# Shaping a nanobody against a heptose bisphosphate phosphatase

The target is D,D-heptose 1,7-bisphosphate phosphatase from the Bacteroidota/Chlorobiota group, and the sequence used may be one domain of the protein. Enzymes of this family remove a phosphate from a seven-carbon sugar.

Target sequence: MNKALFLDRDGIVNRRIVGGYVRTPEEFELLDDVLPLIRAGRRAGMLLVLITNQQGVGKELMTDDELDDVHDHMQAMLAVRAGTMLDDIYVCTDLEGSGSLRRKPNPGMLLEAIADHDIDPGESWFVGDSISDAQAGRSAGVRTLLVGAFPPDAADVVVATLDTATKKIFGDL

The binder is a nanobody (VHH) of 115 residues, numbered sequentially along the chain rather than by an antibody scheme.

Starting design: QVQLVESGGGLVQAGGSLRLSCAASGFTRRGLLMYWYRQAPGKEREWVAAIFSAVDYIEYADSVKGRFTISRDNAKNTVYLQMNSLKPEDTAVYYCYVEGSPNYWGQGTQVTVSA

In silico complex, binder last:
């Protein structure tokens, strides 16, 4: 079975647009502090898998093709800046309240990735910046880390910064 | 070609049981999020039970917990809904649904529970 480092996109890989969506490559701002995390995951032999809600597509504020362009741009940036691309990307474009079990906080995208890649969820991590990430990870049996100002019980690990996230996951045990 | 084929609906007295089947074909993904929905006359379609076919992830609506059981046979790509202790309010058309990109609906199978 494989180990995976699951990543949220907005707020982890790229800067979140408050009140909006990243709709074009020009609007995509990479968060440099994710690069050590991605490199460490690759060095540890983990699969790098993106798990992202993108309801801007469901709201018709952007198209599937425009989202693909953003993700192609993201992968090109990661190839140059981290020395690796992500191994796979899972997207849910359904609206909040739609009943989707793929959309976080439900675990459907994580469960799909686990099945697709023969992943051991108990040996894997999901790094996110919202409560829905931790809830999805827990429901899928994946260890959870939240970056931000959260109560200590919001995830298995809560840290203030991405730099600390790398140390917590891949530091001394 | 993606297909969802429901079967097992019918007429049953209150307190009785029925088993619904949904055979899925033409899907390329190893695990599917498969649901049973139902629609009673004059009501909106409502979620009843869901299963991720590759692992033991199962959810139930509160109205059916303890009475309905969702299960799968992955060799047949088939999902079942065992409905026990049926009540007249369970009368509805029951739909198989696969969430994905795109989403797929079956044609539905009628369940009628008489007093």
């Amino acid at each position: 079975m494989n180990k995976a480092l699951f990543l949220d996109r907005d707020g982890i890989v790229n800067r979140r647009i408050v009140g909006g969506y990243v709709r074009t490559p020009e609007e995509f701002e990479l968060l440099d502090d994710v690069l050590p995390l991605i490199r460490a995951g690759r060095r540890a032999g983990m699969l790098l898998v993106l798990i992202t809600n993108q309801q801007g597509v469901g709201k018709e504020l952007m198209t599937d093709d425009e989202l693909d362009d953003v993700h192609d741009h993201m992968q090109a940036m990661l190839a140059v800046r981290a020395g690796t691309m992500l191994d796979d990307i899972y997207v849910c474009t359904d609206l909040e309240g739609s009943g989707s079990l793929r959309r976080k906080p439900n675990p459907g995208m994580l469960l799909e990735a686990i099945a697709d890649h023969d992943i051991d969820p108990g040996e894997s991590w999901f790094v996110g910046d919202s409560i829905s990430d931790a809830q999805a990870g827990r429901s899928a049996g994946v260890r959870t880390l939240l970056v931000g100002a959260f109560p200590p019980d919001a995830a298995d690990v809560v840290v203030a910064t991405l730099d600390t996230a790398t140390k917590k996951i891949f530091g001394d045990l | 070609q993606v297909q969802l084929v429901e079967s097992g609906g019918g007429l049953v007295q209150a307190g009785g049981s029925l088993r619904l089947s949904c055979a899925a074909s033409g899907f390329t993904r190893r695990g599917l999020l498969m649901y049973w929905y139902r629609q009673a006359p004059g009501k909106e379609r409502e979620w009843v039970a869901a299963i991720f076919s590759a692992v033991d992830y199962i959810e139930y609506a509160d109205s059916v917990k303890g009475r309905f059981t969702i299960s799968r046979d992955n060799a047949k790509n088939t999902v079942y809904l065992q409905m026990n202790s049926l009540k007249p309010e369970d009368t509805a058309v029951y739909y198989c649904y696969v969430e994905g990109s795109p989403n797929y609906w079956g044609q539905g199978t009628q369940v009628t529970v008489s007093a």

The target site considered here includes a helical stretch from Gly108 to Asp116, where Leu111, Ile114 and Ala115 mix with acidic side chains. Nearby are strand residues Tyr90 and Val91, a loop carrying Leu101 and Arg102, and an acidic helical patch of Asp64, Asp65 and Asp68.

All structures and binding outcomes described here come from computation, and none from experiment. In each round a script mutates the reference, meaning the best design so far, and the variant is compared with it. The starting design is the first reference, and it cannot be placed on the target with confidence.

## The binder's three CDR loops

Round 1 makes A50P in CDR2, and predicted affinity falls. Neither design has a reliable placement, so contacts cannot explain the result. Proline restricts the backbone and lacks an amide hydrogen, which may suit the base of this loop poorly.

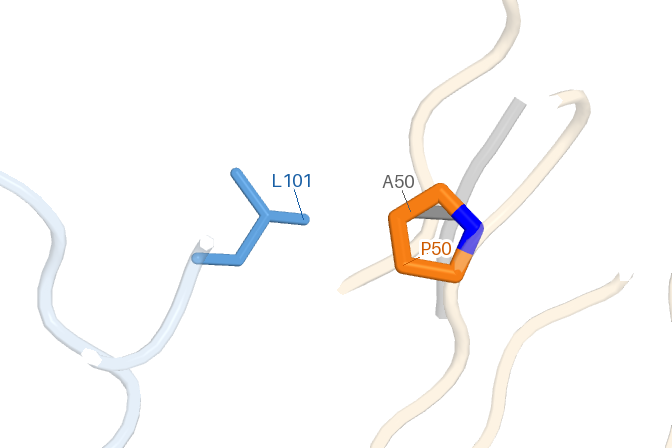
A50P near target Leu101, with the old side chain gray, the new one orange and target residues blue, as in all the close-ups. These views use one predicted model apiece and draw its polar contacts as dashes; the discussion ignores those that don't recur across predictions.

Round 2 combines A50Y and V55H in CDR2 with E99N in CDR3, and the variant underperforms in silico. It adds bulk at binder position 50, polarity at 55 and a neutral amide in place of the acid at 99. The binding mode remains uncertain, and no single mutation can be blamed.

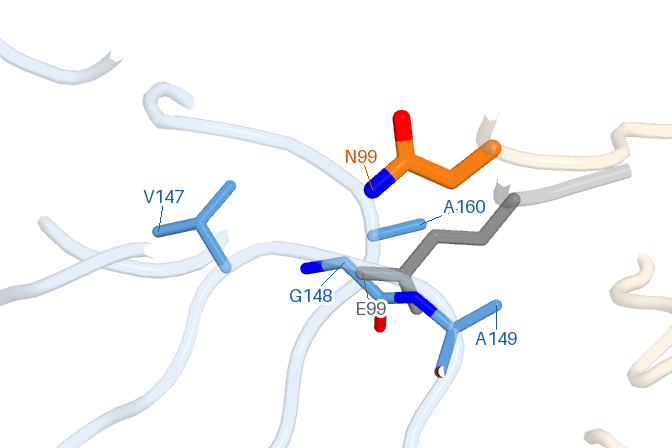
E99N with target Val147, Gly148, Ala149 and Ala160, the old binder laid onto the new pose.

In round 3, F52G in CDR2 is predicted to be damaging. Glycine removes an aromatic side chain and loosens the backbone. Lost hydrophobic surface is a plausible cost, although there are no dependable contacts to confirm it.

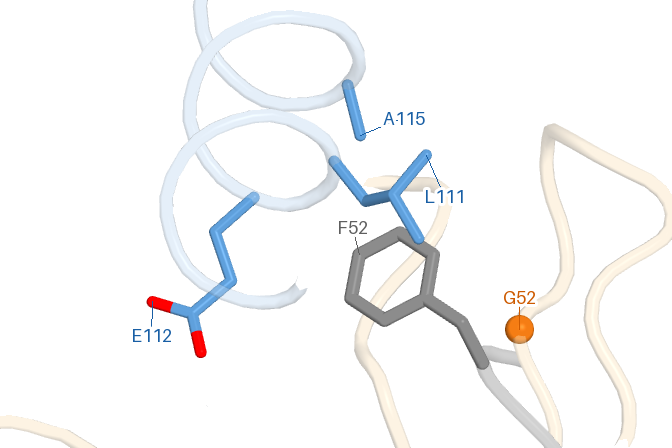
F52G with target Leu111, Glu112 and Ala115.

Round 4 pairs R29I and L33I in CDR1 with E99Y in CDR3, and predicted affinity is lower. Two charged side chains become largely nonpolar, and a leucine gives way to its beta-branched isomer. With the complex still ill defined, the cause is unclear.

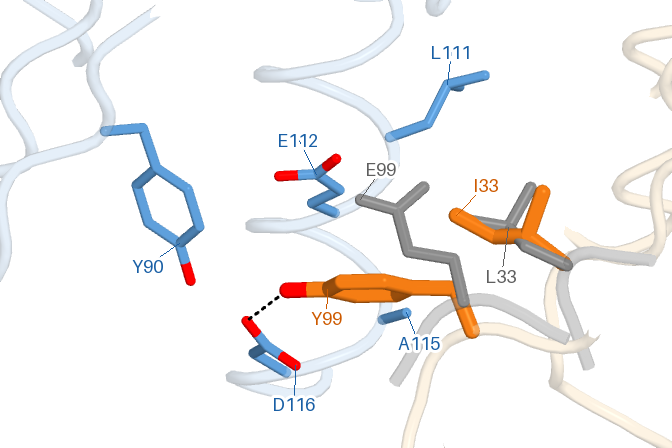
E99Y and L33I with target Tyr90, Leu111, Glu112, Ala115 and Asp116, the old binder laid onto the new pose.

Round 5 brings L33Q and Y35K in CDR1 and N103D in CDR3, a set that underperforms in silico. All three make the binder's surface more polar, but no settled interface emerges to show which matters. The starting design remains the reference.

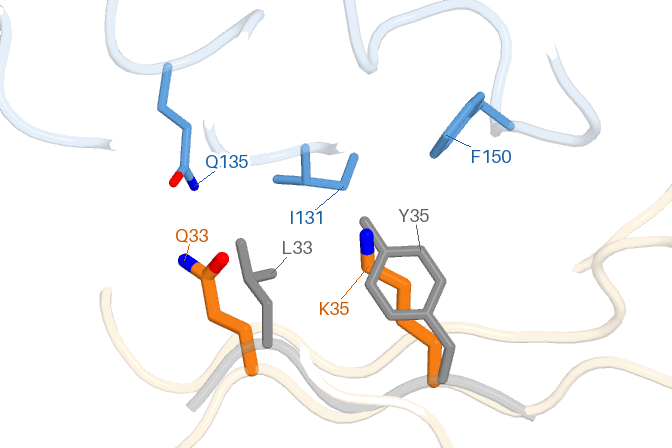
L33Q and Y35K with target Ile131, Gln135 and Phe150, the old binder laid onto the new pose.

Round 6 makes P102R in CDR3, and predicted affinity rises. The nanobody now takes up a defined position, yet its new Arg102 holds no consistent contact with the target. The benefit may be indirect, from freeing the loop of proline's constraint or from adding positive charge opposite an acidic surface. P102R is carried forward in the new reference.

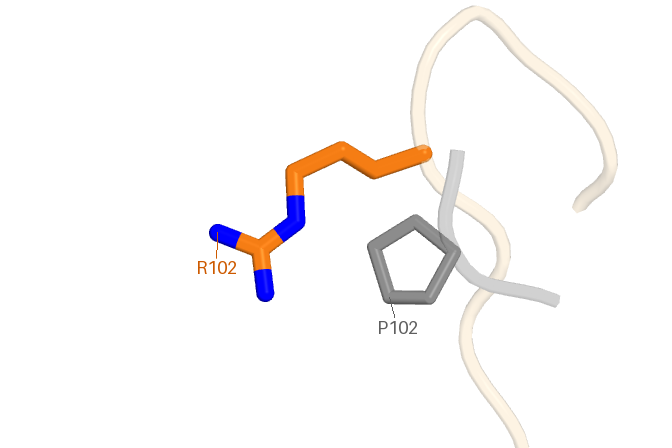
P102R, with no target residue close enough to be drawn.

## Contacts with the Leu101 loop and the Glu112 helix

In round 7, Y35F in CDR1 is predicted to be severely damaging. The reference's Tyr35 rests against target Leu101 and hydrogen-bonds to its backbone. Phenylalanine keeps the ring but lacks the hydroxyl, and the variant loses its defined placement. This suggests that the reference, as it sits here, depends on that hydrogen bond.

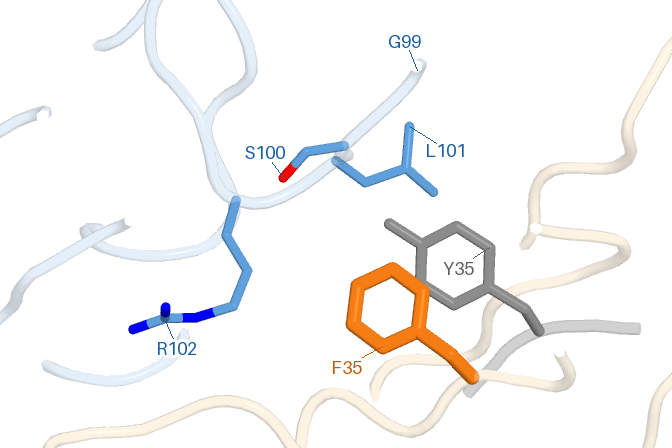
Y35F with target Gly99, Ser100, Leu101 and Arg102.

Round 8 changes CDR1 with R29L, R30Y and L33P, and predicted affinity falls steeply. In the reference, binder Arg29 forms salt bridges with target Glu112 and Asp116, binder Arg30 lies against target Ala115, and binder Leu33 meets target Leu101. The variant has no reliable binding mode. Leucine cannot replace the salt bridges, but the aromatic ring at 30 or the proline at 33 could also be responsible.

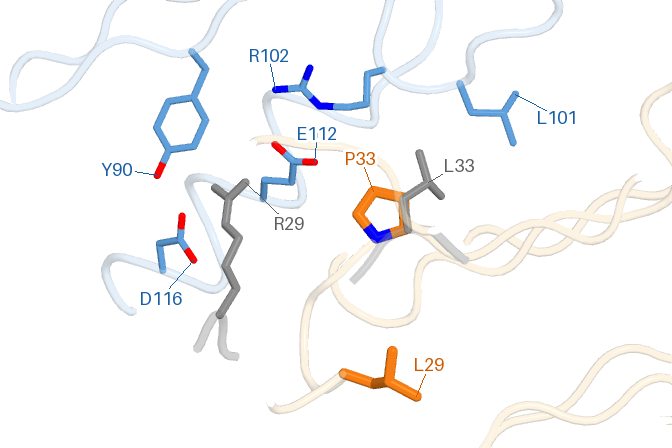
R29L and L33P with target Tyr90, Leu101, Arg102, Glu112 and Asp116, the variant laid onto the earlier design's pose.

Round 9 combines R29K and G31F in CDR1 with F52Y in CDR2, and it underperforms in silico by a wide margin. Before the change, binder Gly31 just grazes target Ala115, while binder Phe52 covers target Leu111, Glu112 and Ala115. Afterwards the placement is uncertain. Lysine keeps the charge at 29 but offers less reach and fewer hydrogen bonds than arginine, and the other mutations may crowd the helix. Their effects cannot be separated.

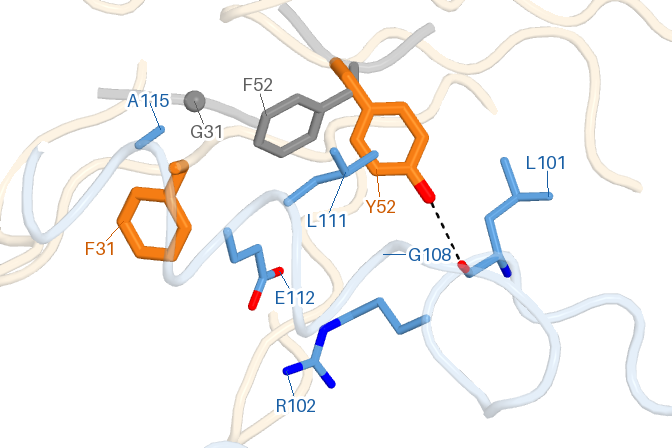
F52Y and G31F with target Leu101, Arg102, Gly108, Leu111, Glu112 and Ala115.

Round 10 makes E99Y alone in CDR3, and predicted affinity is much lower. Binder Glu99 sits unfavorably close to the like charge of target Asp94, but it also hydrogen-bonds to target Ser100 and to the backbone of target Leu101 and Arg102. Tyrosine removes the charge, and the defined complex disappears. In this arrangement, the carboxylate's hydrogen bonds seem to be worth more than the repulsion costs.

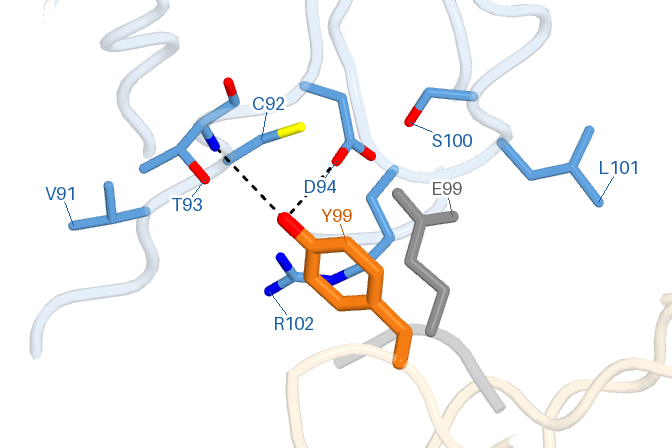
E99Y with target Val91, Cys92, Thr93, Asp94, Ser100, Leu101 and Arg102.

In round 11, R29S in CDR1, Y57W in CDR2 and E99N in CDR3 are together predicted to be highly damaging. Serine gives up the salt bridges at binder position 29, and asparagine is shorter than the glutamate that reaches the target loop. Tryptophan enlarges a ring that lies against target Leu101, Pro107 and Leu111. Any of these could explain why the variant can no longer be positioned reliably.

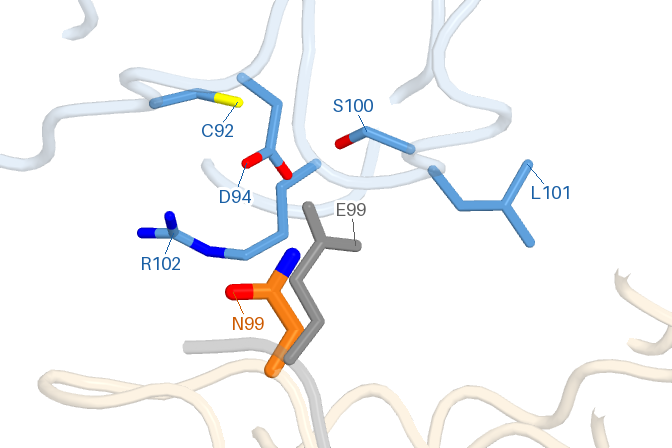
E99N with target Cys92, Asp94, Ser100, Leu101 and Arg102, the variant laid onto the earlier design's pose.

Round 12 joins F52Q in CDR2 to E99Q and G100R in CDR3, and predicted affinity falls sharply. A polar amide replaces the binder's ring over target Leu111, and another replaces the carboxylate at the target loop. Binder Gly100, which only brushes target Arg102 and Glu112, gains a long cationic side chain. No trustworthy complex remains to show which change is most costly. The round 6 design is still the reference.

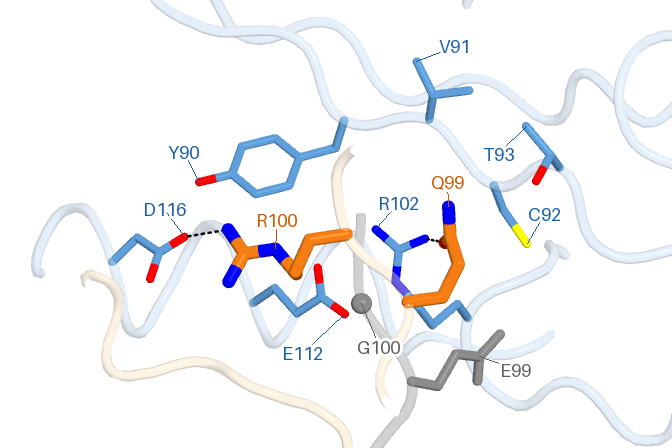
E99Q and G100R with target Tyr90, Val91, Cys92, Thr93, Arg102, Glu112 and Asp116.

Round 13 combines R30K in CDR1, F52L in CDR2 and E99Y in CDR3, and predicted affinity is much higher. Binder Lys30 keeps the contact with target Ala115 and also reaches Asp116. Binder Leu52 stays on target Leu111 and Glu112 but leaves Ala115. Binder Tyr99 lies against target Arg102, without the glutamate's hydrogen bonds or its repulsion from target Asp94.

The interface also shifts beyond the mutated positions. The backbones of binder Gly31 and Leu33 gain hydrogen bonds to target Asp116 and Glu112, respectively, and binder Arg29 moves its close packing from Glu112 to Asp116. Binder Leu33 leaves target Leu101, and binder Tyr35 loses its hydrogen bond to that residue.

E99Y is predicted to be damaging on its own, so its effect evidently depends on its companions. One reading is that the smaller Leu52 lets CDR1 settle against the helix, making the hydrogen bonds to the loop dispensable. No variant isolates that effect, and all three mutations pass into the new reference.

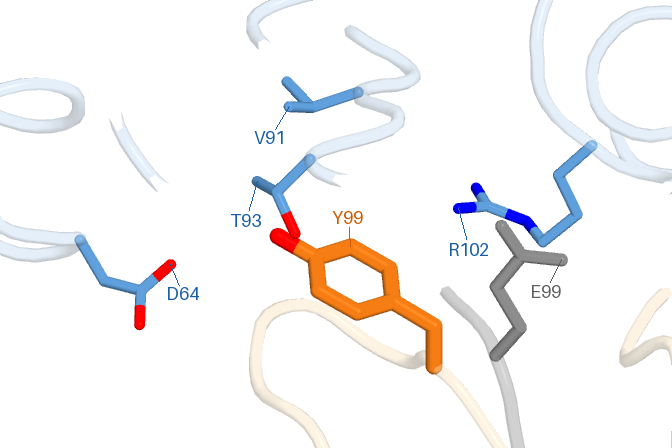
E99Y with target Asp64, Val91, Thr93 and Arg102, the old binder laid onto the new pose.

## The rim of the helix and neighboring contacts

Round 14 makes Y35F in CDR1 with V55L and D56G in CDR2, and the variant outperforms the reference in silico. Binder Phe35 keeps the contact with target Leu101 and adds Arg102. Leu55, longer than valine, extends the binder's cover from target Leu111 and Ala115 to Ile114. Binder position 56 has no lasting contact before or after, while binder Tyr99 now also meets target Val91.

Broader nonpolar contact is a plausible source of the predicted gain, though it cannot be assigned to one mutation. The contrast with round 7 is instructive: Tyr35 has already lost its hydrogen bond, so its hydroxyl is probably now expendable. All three mutations are carried forward.

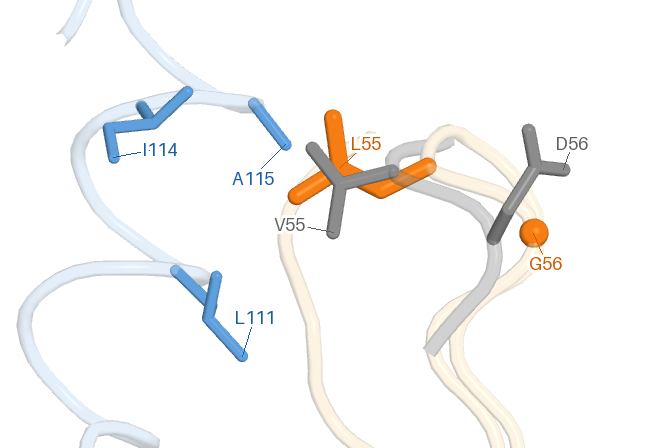
V55L and D56G with target Leu111, Ile114 and Ala115.

Round 15 makes K30Y in CDR1, which is predicted to be severely damaging. In the current reference, binder Lys30 lies against target Ala115, and with tyrosine the placement becomes unreliable. A flexible, positive side chain probably suits this acidic end of the helix better than a rigid, neutral ring. That fits the acceptance of both arginine and lysine here, as well as the outcome of round 8.

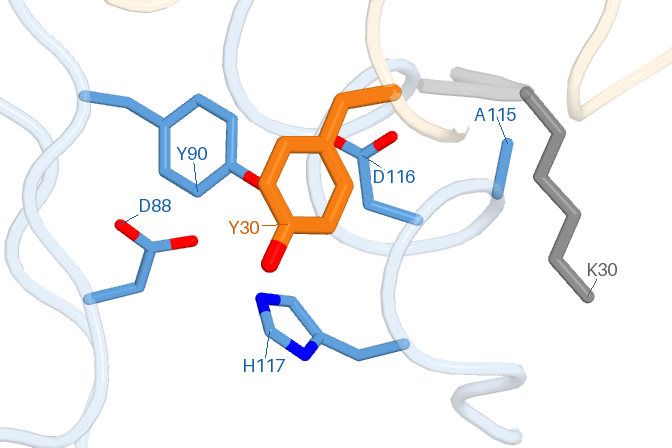
K30Y with target Asp88, Tyr90, Ala115, Asp116 and His117, the variant laid onto the earlier design's pose.

Round 16 combines L52Y and E59D in CDR2 with N103I in CDR3, and predicted affinity is far lower. Tyrosine adds bulk where binder Leu52 meets target Leu111 and Glu112. Aspartate shortens the side chain that reaches target Leu101, and isoleucine replaces an asparagine that only skims target Thr93. The defined binding mode is lost. Tyrosine at 52 also features in round 9, which casts suspicion on it, but neither round tests it alone.

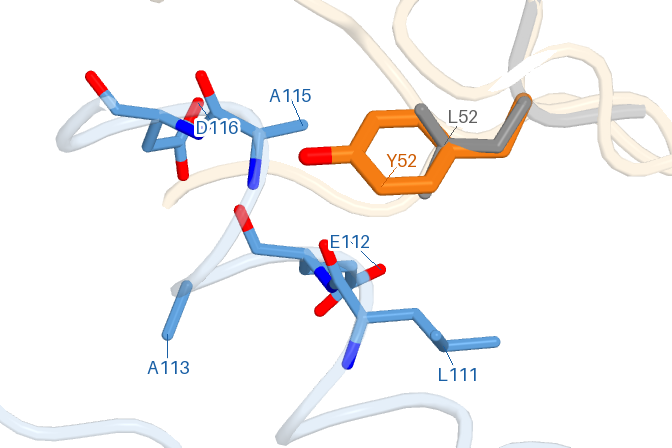
L52Y with target Leu111, Glu112, Ala113, Ala115 and Asp116, the variant laid onto the earlier design's pose.

## The interface as a whole

The best design overall is that of round 14, carrying R30K, Y35F, F52L, V55L, D56G, E99Y and P102R. It far outperforms the starting design in silico, and its interface is modelled with confidence.

Final design: QVQLVESGGGLVQAGGSLRLSCAASGFTRKGLLMFWYRQAPGKEREWVAAILSALGYIEYADSVKGRFTISRDNAKNTVYLQMNSLKPEDTAVYYCYVYGSRNYWGQGTQVTVSA

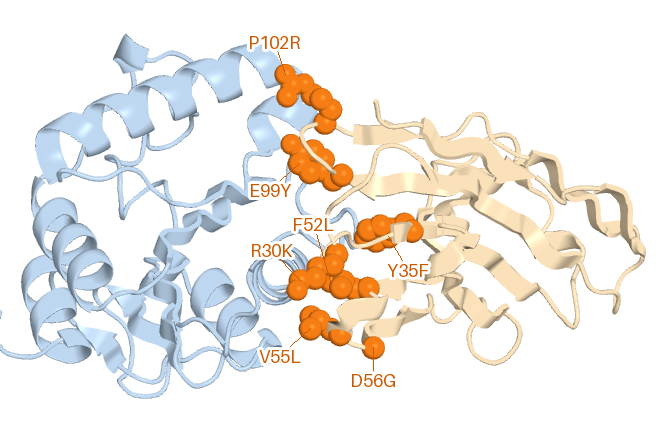
The whole final complex, with the target pale blue, the binder pale orange and the side chains that differ from the start as orange spheres.

The predictions favor a binder that meets the target helix with both charged and nonpolar groups. Target Glu112 and Asp116 take salt bridges from binder Arg29 and hydrogen bonds from the backbone at 31 and 33. Position 30 suits lysine or arginine beside target Ala115. Leucines at binder positions 52 and 55, together with Tyr57, cover the patch formed by target Leu111, Ile114 and Ala115.

At the target loop, the modelled interface relies largely on aromatic side chains. Binder Phe35, framework Trp47 and Glu59 gather around target Leu101, and Trp47 hydrogen-bonds to the backbone of target Gly99. Binder Tyr99 lies against target Val91 and Arg102. The binder's own Arg102, without a steady partner when first introduced, here forms salt bridges with target Asp65 and Asp68 and rests against Asp64, so positive charge appears to suit that patch.

The predictions argue against tyrosine at binder position 30 and proline at 50, and against glycine at 52. With less certainty, because other mutations accompany them, they also disfavor replacing Arg29 or putting a polar side chain at 52. Binder positions 35 and 99 depend on context: removing their hydrogen-bonding groups singly is predicted to be damaging while they hold the target loop, and Phe35 and Tyr99 are favored only in designs where the CDR1 backbone also grips the helix.